Biochemist: The target is a bacterial polymer-forming cytoskeletal protein, possibly just one domain of it.

Its sequence: MKKPKDEINAFLGKDTEFEGKFSFTGAVRIDGKLSGEIFSNGTLIVGESAIIKSQIHVAEMIISGEVHGDIFAEKKIEITVPGKLFGNIQTPKLVLEEGVIFEGNCKMKDLKEEKKKDPDLSPKKTEGLSILK

The starting minibinder, 94 residues long: SSEAAREFVEGLRENGLKVEKFDVEPSFKDNRVYIYLDLEVYAKNGRKNSFDGKAIQKPPYPVEDPEEIARVKSEYLKEFLEEFLELVKMASSQ

Structure prediction before any mutation:
């Protein structure tokens, strides 16, 4: 089985900035600056030199660079040194390497629908950000 | 410019991707090259991948000569499309 990392090339070099909307199905690595929106059922890898300011929906995300925005990851978020994440996240699995920075709220639910009969449990978009550590 | 765009589309097709839409236009403003692009492809698994936006690259020094501006736009477009081709191939390789 091939490792995803062996076939992933950086999309954006550290001197390139992209602004826009990405929709993709495979694995993508970013080493430059990106702003906008990212939607995928695949994996997003944020390299150490990357700065991302986006709303992000992915299956898995590995963060070694700097990310600002809200992230929904269906399977896992992993932040490795020297990664920095500023924003709210939702994912069933969060892995933080010692020494990373995360500032924001994290909601770690593995369920899509709760069977509780309380419609007032709907998340509010105005929920504040949590304190960093 | 148009040669780099043709090579890009040919590269996608050689990798089994069906190009539904591709527009690309480089421009130069405030000592930056802007590469506006809109790409829609169908991956081998039949899913649609799309990339809509602009890439921004800055020359390491000011460029004011019109002929040099044209050269920089063409060179940056070619380099960007070469990188972008590899990204789209990986992004569509499910």
């Amino acid at each position: 089985m091939k490792k995803p990392k062996d076939e992933i090339n950086a999309f954006l070099g550290k001197d390139t900035e992209f602004e826009g909307k990405f929709s993709f199905t495979g694995a993508v690595r970013i080493d430059g600056k990106l702003s906008g929106e990212i939607f995928s059922n695949g994996t997003l890898i944020v390299g150490e030199s990357a700065i991302i300011k986006s709303q992000i929906h992915v299956a898995e995300m590995i963060i070694s660079g700097e990310v600002h925005g809200d992230i929904f990851a269906e399977k896992k978020i992993e932040i490795t040194v020297p990664g920095k994440l500023f924003g709210n996240i939702q994912t069933p699995k969060l892995v933080l390497e010692e020494g990373v920075i995360f500032e924001g709220n994290c909601k770690m639910k593995d369920l899509k629908e709760e069977k509780k009969k309380d419609p007032d449990l709907s998340p509010k978009k105005t929920e504040g950000l949590s304190i960093l550590k | 410019s148009s040669e780099a765009a043709r090579e890009f589309v040919e590269g996608l097709r050689e990798n089994g991707l069906k190009v539904e839409k591709f527009d690309v236009e480089p421009s130069f403003k405030d000592n930056r090259v802007y590469i506006y692009l809109d790409l829609e492809v169908y991956a081998k698994n039949g899913r649609k991948n799309s990339f809509d936006g602009k890439a921004i690259q800055k020359p390491p020094y000011p460029v004011e000569d019109p002929e040099e501006i044209a050269r920089v736009k063409s060179e940056y477009l070619k380099e960007f499309l070469e990188e972008f081709l590899e990204l789209v191939k990986m992004a569509s390789s499910q």

Where is the site?

Structural biologist: Along the target strand from T16 to S23, plus nearby residues including I8, N9, F11, F24, T25 and V28. Binder strands 3 and 4 pair with that backbone, while helix 2 lies against target F11. All structures and binding effects here are computed, and none is an experimental finding.

Biochemist: The best design so far is always our template, beginning with this one. What about N49P + S50Y + L87Q?

Structural biologist: Binder N49 rests on target F24, S50 pairs with the backbone of target S23, and L87 covers target F11 and V28. Computed binding goes down sharply. The pose shifts, P49 loses F24 and Q87 loses V28, though Y50 keeps its pairing. Proline probably disturbs the strand, and glutamine suits a greasy patch poorly.

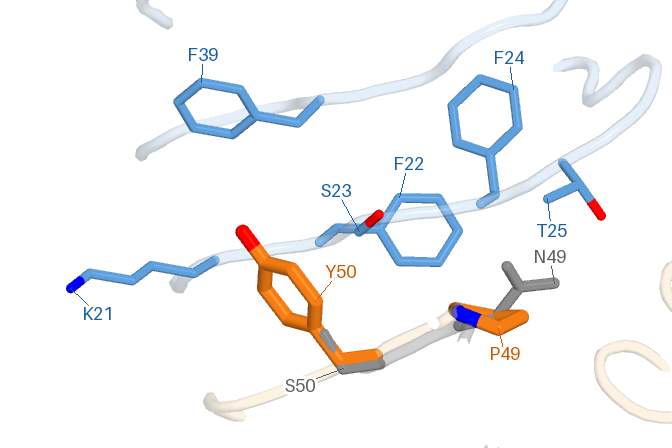
S50Y and N49P near target K21 to T25, with old side chains gray, new ones orange and target residues blue. Throughout, dashed lines are the polar contacts of just the one model drawn; the description keeps to bonds found in a majority of the models.

Biochemist: And G53Q + M90K + Q94T?

Structural biologist: Binder G53 grazes target F18 to G20, M90 lies on target I8 and N9, and Q94 on target T25. The candidate is a far poorer predicted binder. No reliable pose emerges, so there are no contacts to explain why.

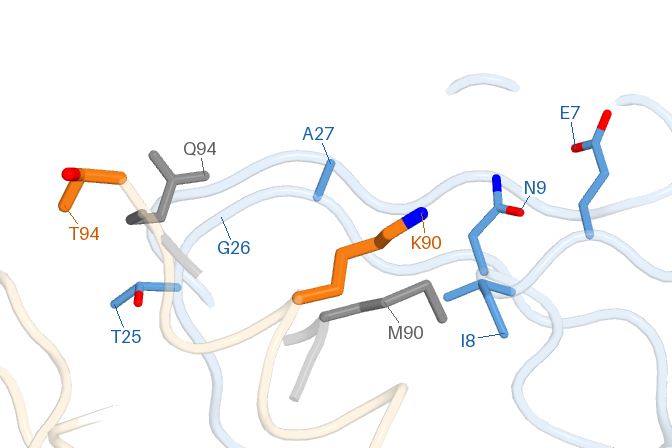
M90K and Q94T near target I8, N9 and T25.

Biochemist: What does R47K + A55L + K58R do?

Structural biologist: Binder R47 leans on target T25, A55 skims target T16 to F18, and K58 has no lasting contact. The prediction is about level, so the template stays. K47 keeps T25 and L55 reaches T16, while binder L37 loses target F18, perhaps an even trade.

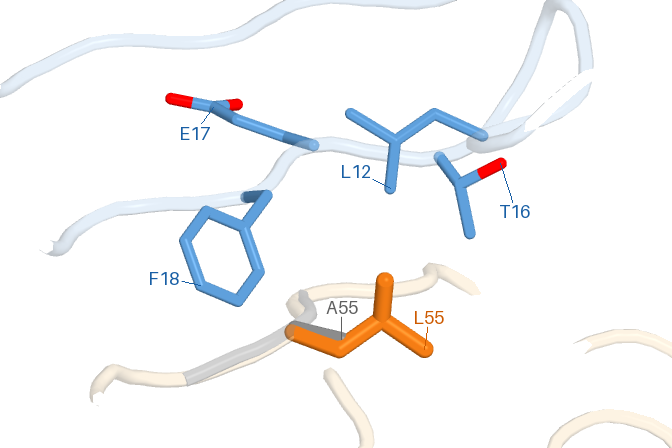
A55L beside target T16, E17 and F18.

Biochemist: Take R47E + D52S.

Structural biologist: Besides binder R47 on target T25, this involves D52, backbone-paired with target K21. The candidate comes out ahead in the prediction and becomes the template. E47 and S52 keep those contacts, and binder N49 gains a hydrogen bond to T25. That bond may help, though neither mutation can be credited alone.

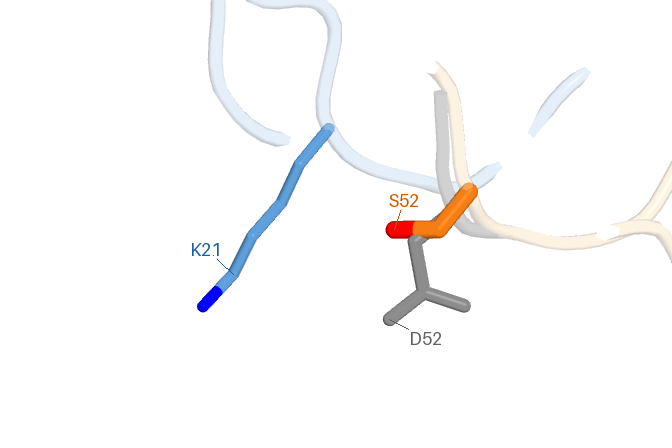
D52S opposite target K21.

Biochemist: How about A43T + Q57R + P62I?

Structural biologist: Of these, only binder Q57 touches the target steadily, packing and hydrogen-bonding with its T16. The candidate outperforms in silico, so all three carry forward. Yet T43 only brushes target T25, R57 only brushes target D15 and T16, and I62 stays clear. The contacts don't explain the gain.

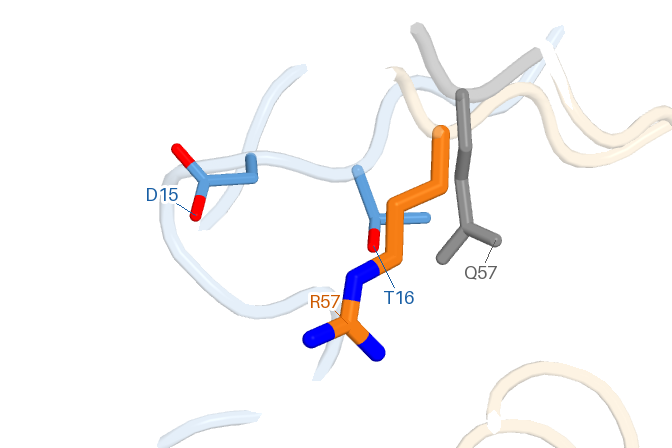
Q57R near target D15 and T16.

Biochemist: Then N49E + S50V + F84S?

Structural biologist: Binder N49 sits on target F24 and hydrogen-bonds to T25, S50 pairs with target S23, and F84 meets target F11. This is expected to be a much weaker binder. E49 and V50 preserve their contacts, but S84 lets go of F11. Removing hydrophobic cover from that ring is the likeliest cost.

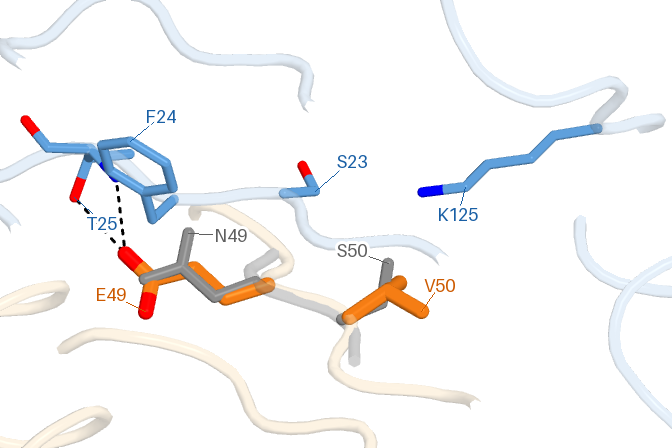
N49E and S50V by target S23, F24 and T25, with the old binder overlaid on the new pose.

Biochemist: What happens with F51I + F80Y + E86R?

Structural biologist: Binder F51 touches target F22 and F24, F80 touches target F11 and F18, and E86 touches target I8. The candidate falls far behind in the prediction. In a shifted pose, I51 meets F11, F18 and F22, R86 loses I8, and Y80 only grazes F18. Tyrosine's hydroxyl may be unwelcome among those rings.

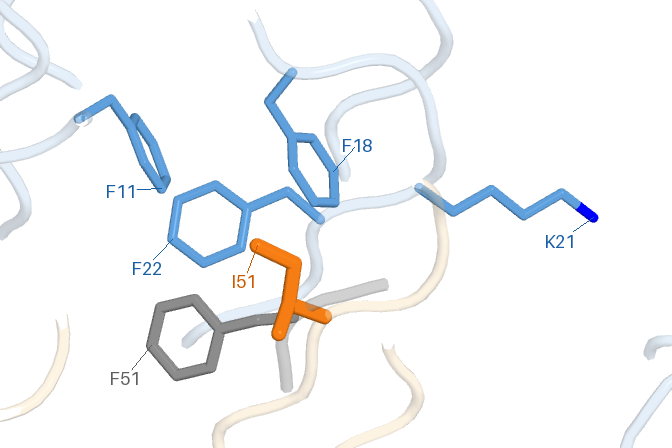
F51I among target F11, F18 and F22, with the old binder overlaid on the new pose.

Biochemist: Consider K44P + E75L + F84L.

Structural biologist: Binder K44 and E75 have no stable target contact, and F84 lies against target F11. Computed binding barely moves, and the template stands. L84 still covers F11, and binder A55 picks up target F18. Position 84 seems to need hydrophobic bulk but not necessarily a ring.

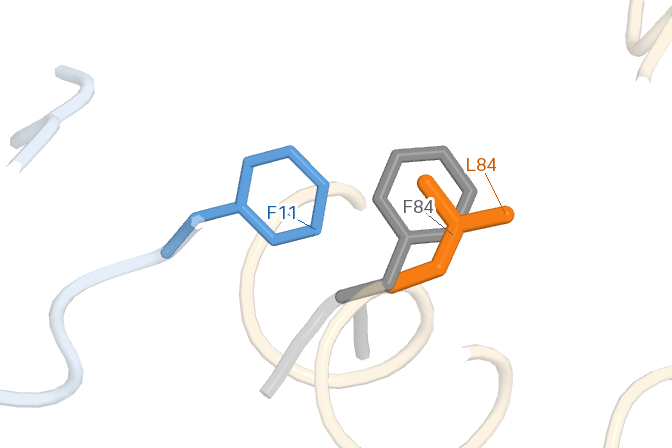
F84L against target F11.

Biochemist: And S52D + R57K + M90E?

Structural biologist: Binder S52 pairs with target K21, R57 skims target D15 and T16, and M90 now just grazes target G26, A27 and R29. The candidate underperforms in silico. D52 and K57 behave as before, and E90 packs on target I8 and hydrogen-bonds to N9. However, binder E47 loses its bond to target T25 and F80 loses target F18, which may outweigh that.

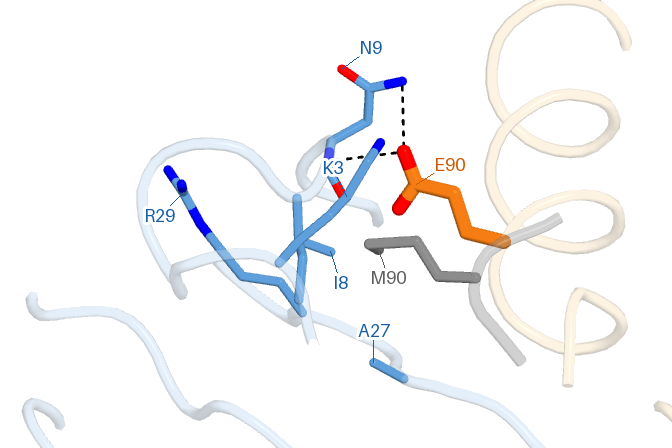
M90E near target I8, N9, A27 and R29.

Biochemist: What of N49R + E83R?

Structural biologist: Binder N49 holds target F24 and T25, while E83 lies on target F11 and hydrogen-bonds to the L12 backbone. Computed binding drops steeply. R49 keeps only a bond to the T25 backbone, R83 disengages, and binder F51 also loses F24. Long, charged side chains seem to cover these rings poorly.

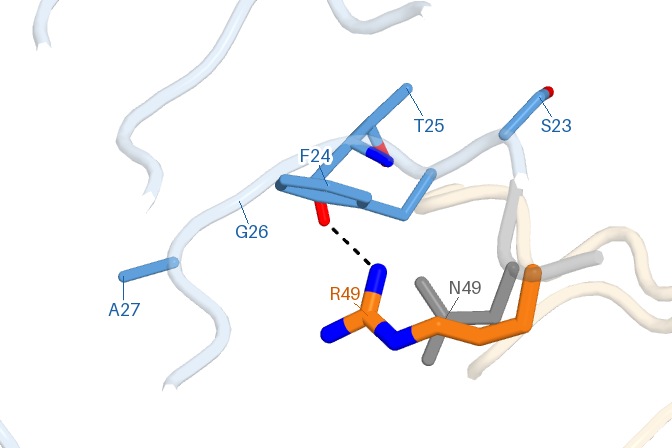
N49R beside target S23 to A27, with the old binder overlaid on the new pose.

Biochemist: How does N49F + S50Q + M90Y fare?

Structural biologist: Binder N49 engages target F24 and T25, S50 pairs with target S23, and M90 lightly touches target G26, A27 and R29. It is a much poorer predicted binder. Q50 stays paired, Y90 finds no partner, and F49 packs on F24 and T25 but cannot hydrogen-bond through its ring. Binder E47 loses its T25 bond too, so leaving that threonine unpartnered may be costly.

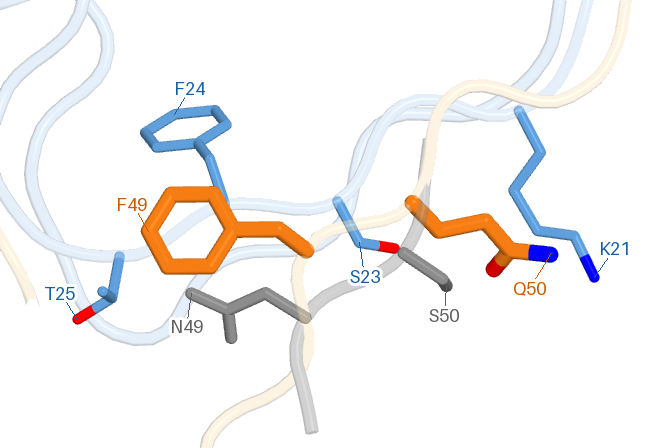
N49F and S50Q near target K21, S23, F24 and T25.

Biochemist: Now T43I + L87I + M90P?

Structural biologist: Binder T43 brushes target T25, L87 spans target F11, F22 and V28, and M90 skims the target around A27. The candidate underperforms badly in silico. The pose moves, I43 still brushes T25, I87 trades F22 and V28 for target N9, and P90 detaches. Proline and a branched isoleucine could both strain helix 2.

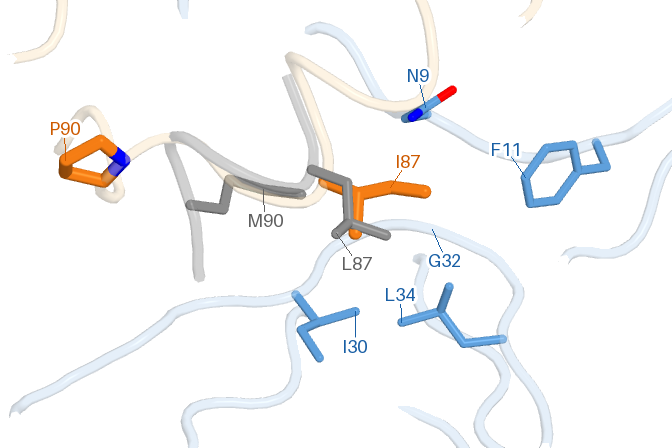
L87I and M90P near target N9, F11 and I30, with the old binder overlaid on the new pose.

Biochemist: What about N49W + F51I + E86R?

Structural biologist: Binder N49 contacts target F24 and T25, F51 target F22 and F24, and E86 target I8. This is expected to be a stronger binder, and it becomes the template. W49 spreads across F22, F24, T25 and target V28 while hydrogen-bonding to T25. I51 meets target F11, F18 and F22, and R86 only skims I8 and A10.

Biochemist: Haven't we seen two of those mutations?

Structural biologist: Yes, F51I + E86R fared poorly alongside F80Y, so the difference lies in gaining W49, keeping F80, or both. Tryptophan plausibly offers both a broad hydrophobic face and a hydrogen-bond donor, and the smaller I51 may give it room.

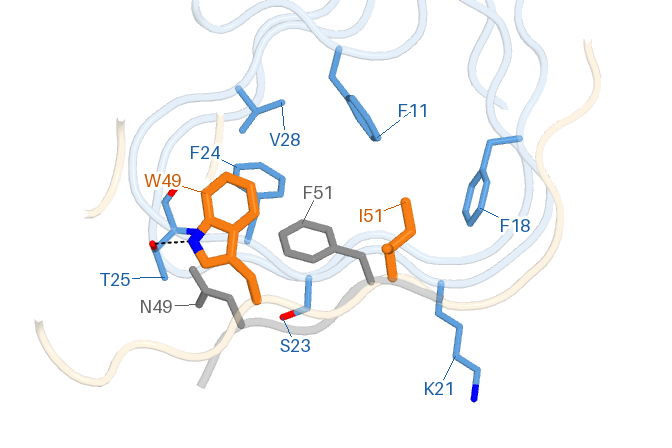
N49W and F51I among target F11, F18, F24, T25 and V28.

Biochemist: Then W49Y + S50T + E83S?

Structural biologist: Binder W49 has that broad footprint, S50 pairs with target S23, and E83 contacts target F11 and L12. The candidate comes out behind in the prediction. T50 stays paired and S83 hardly reaches the target. Y49 still hydrogen-bonds to target T25 but misses F22 and V28, suggesting that the larger ring matters.

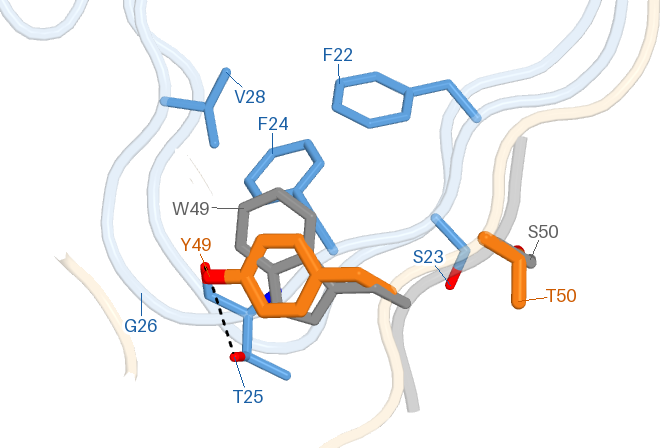
W49Y and S50T by target F22 to G26 and V28.

Biochemist: And S52E + E83A?

Structural biologist: Binder S52 pairs with target K21, and E83 rests on target F11 while bonding to the L12 backbone. Predicted binding is essentially unchanged, so neither is kept. E52 retains the pairing without forming a salt bridge to K21. A83 still touches F11, so the lost L12 bond looks dispensable.

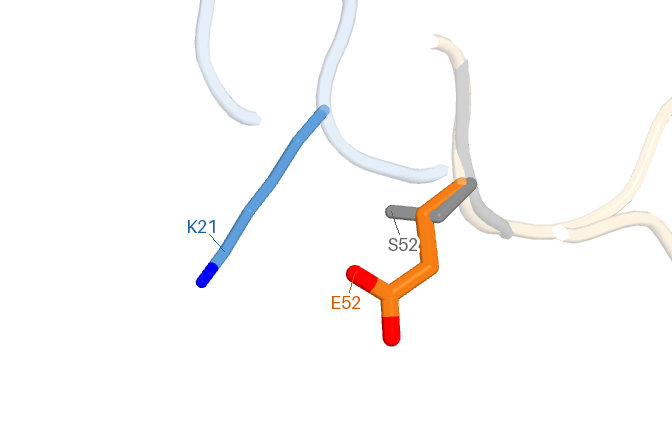
S52E opposite target K21.

Biochemist: Take L37A + I56Q + F84R.

Structural biologist: Binder L37 grazes target F18, I56 pairs with the backbone of target E17, and F84 covers target F11. Computed binding goes down heavily. Q56 adds a hydrogen bond to E17 and R84 one to the F11 backbone, but A37 loses contact, binder F80 leaves F11 and W49 leaves target T25. Placing a charge in the hydrophobic cluster and shrinking L37 probably costs more than those bonds return.

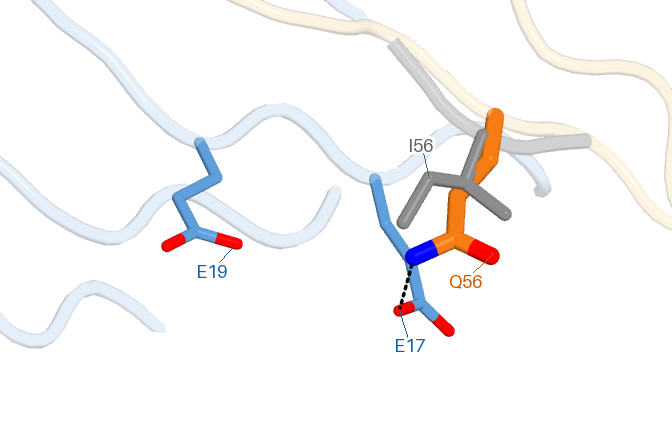
I56Q near target E17 and E19.

Biochemist: What does E47A + K48Y give?

Structural biologist: Binder E47 packs and hydrogen-bonds with target T25, and K48 brushes target S23 and T25. The result is a poorer predicted binder. A47 touches T25 without the bond, Y48 makes only glancing contacts, and binder W49 stops packing on T25. A looser hold on that threonine may be responsible.

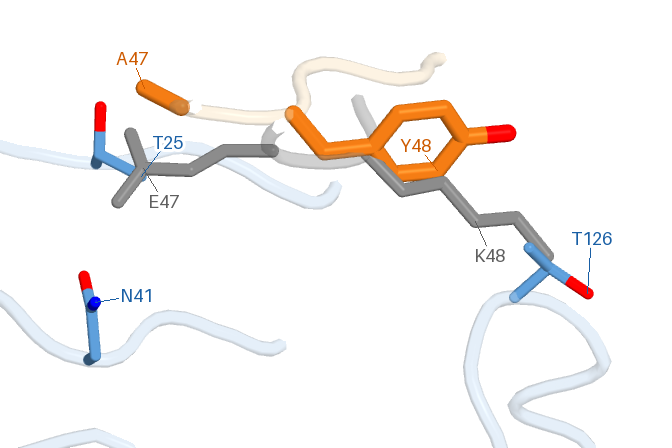
E47A and K48Y near target T25 and N41.

Biochemist: How about E47N + I51F + L87F?

Structural biologist: Binder E47 holds target T25, I51 meets target F11, F18 and F22, and L87 lies on target N9 and F11. It is expected to be a far weaker binder. All three keep their partners, and F87 adds target V28, but the pose shifts and binder W49 loses F22 and T25. Two added rings probably crowd the tryptophan.

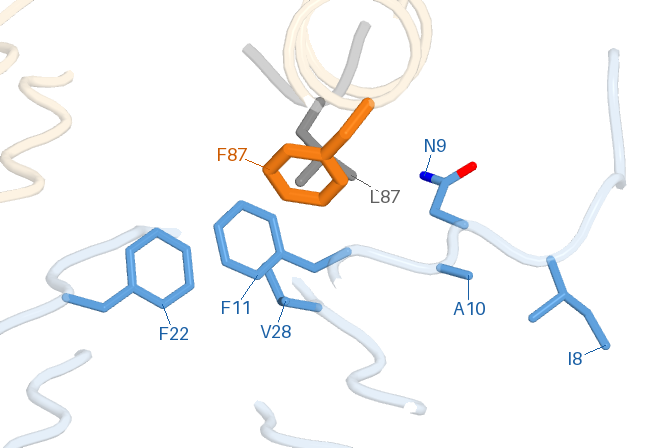
L87F near target N9, F11, F22 and V28.

Biochemist: And K48E + I56T + R57Q?

Structural biologist: Binder K48 skims target S23 and T25, I56 pairs with target E17, and R57 rests on target D15. The candidate ties with the template in silico and isn't adopted. E48 remains peripheral, T56 stays paired, Q57 hydrogen-bonds to target T16, and binder R32 forms a salt bridge with E17. Binder E47 loses its T25 bond and K54 its packing on target E19, so the changes may cancel.

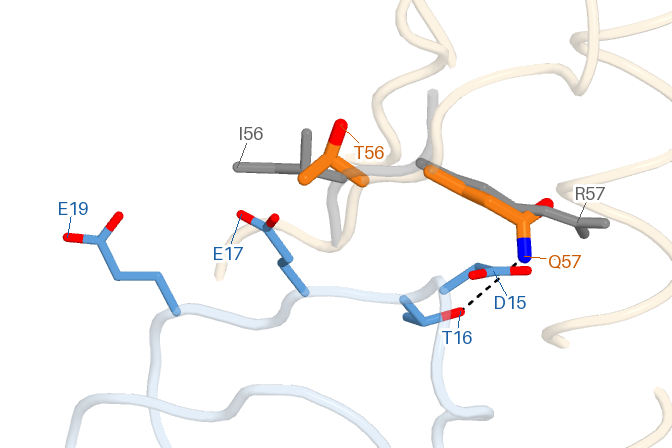
I56T and R57Q along target D15, T16, E17 and E19.

Biochemist: Which design is best overall?

Structural biologist: The one carrying A43T + R47E + N49W + F51I + D52S + Q57R + P62I + E86R. It is a far better predicted binder than the start, with a confidently modelled interface.

Its sequence: SSEAAREFVEGLRENGLKVEKFDVEPSFKDNRVYIYLDLEVYTKNGEKWSISGKAIRKPPYIVEDPEEIARVKSEYLKEFLEEFLRLVKMASSQ

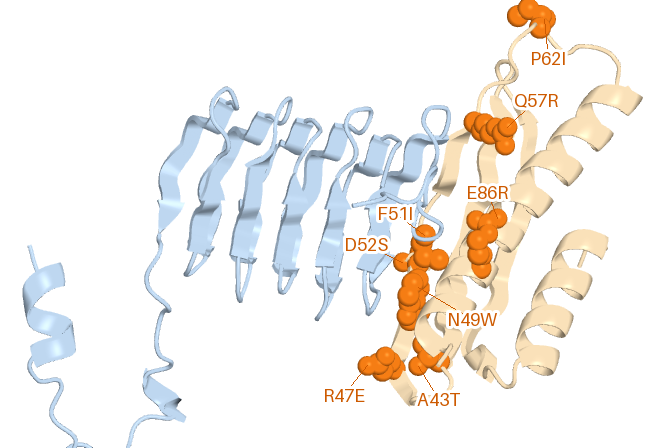
The final complex, with the target pale blue, the binder pale orange and side chains that differ from the start as orange spheres.

Biochemist: So what does this target want from a binder?

Structural biologist: The predictions favor a paired strand edge beside a hydrophobic cluster. Binder positions 50, 52, 54 and 56 pair with the backbone of target S23, K21, E19 and E17, and K54 adds a salt bridge to E19. Side chains at 52 and 56 appear to have some freedom.

For the target's aromatic patch, they favor tryptophan at binder 49, reaching target F22, F24 and V28, with compact isoleucine beside it at 51. Around target F11, they favor binder F80, L87 and phenylalanine or leucine at 84. Target T25 seems best served by hydrogen-bonding partners, here binder E47 and W49.

Since the mutations came in groups, the cautions are inferences. The predictions argue against proline in strand 3 or the contacting part of helix 2, polar replacements at 80, 84 or 87, extra rings crowding W49, and giving up hydrophobic packing to gain hydrogen bonds.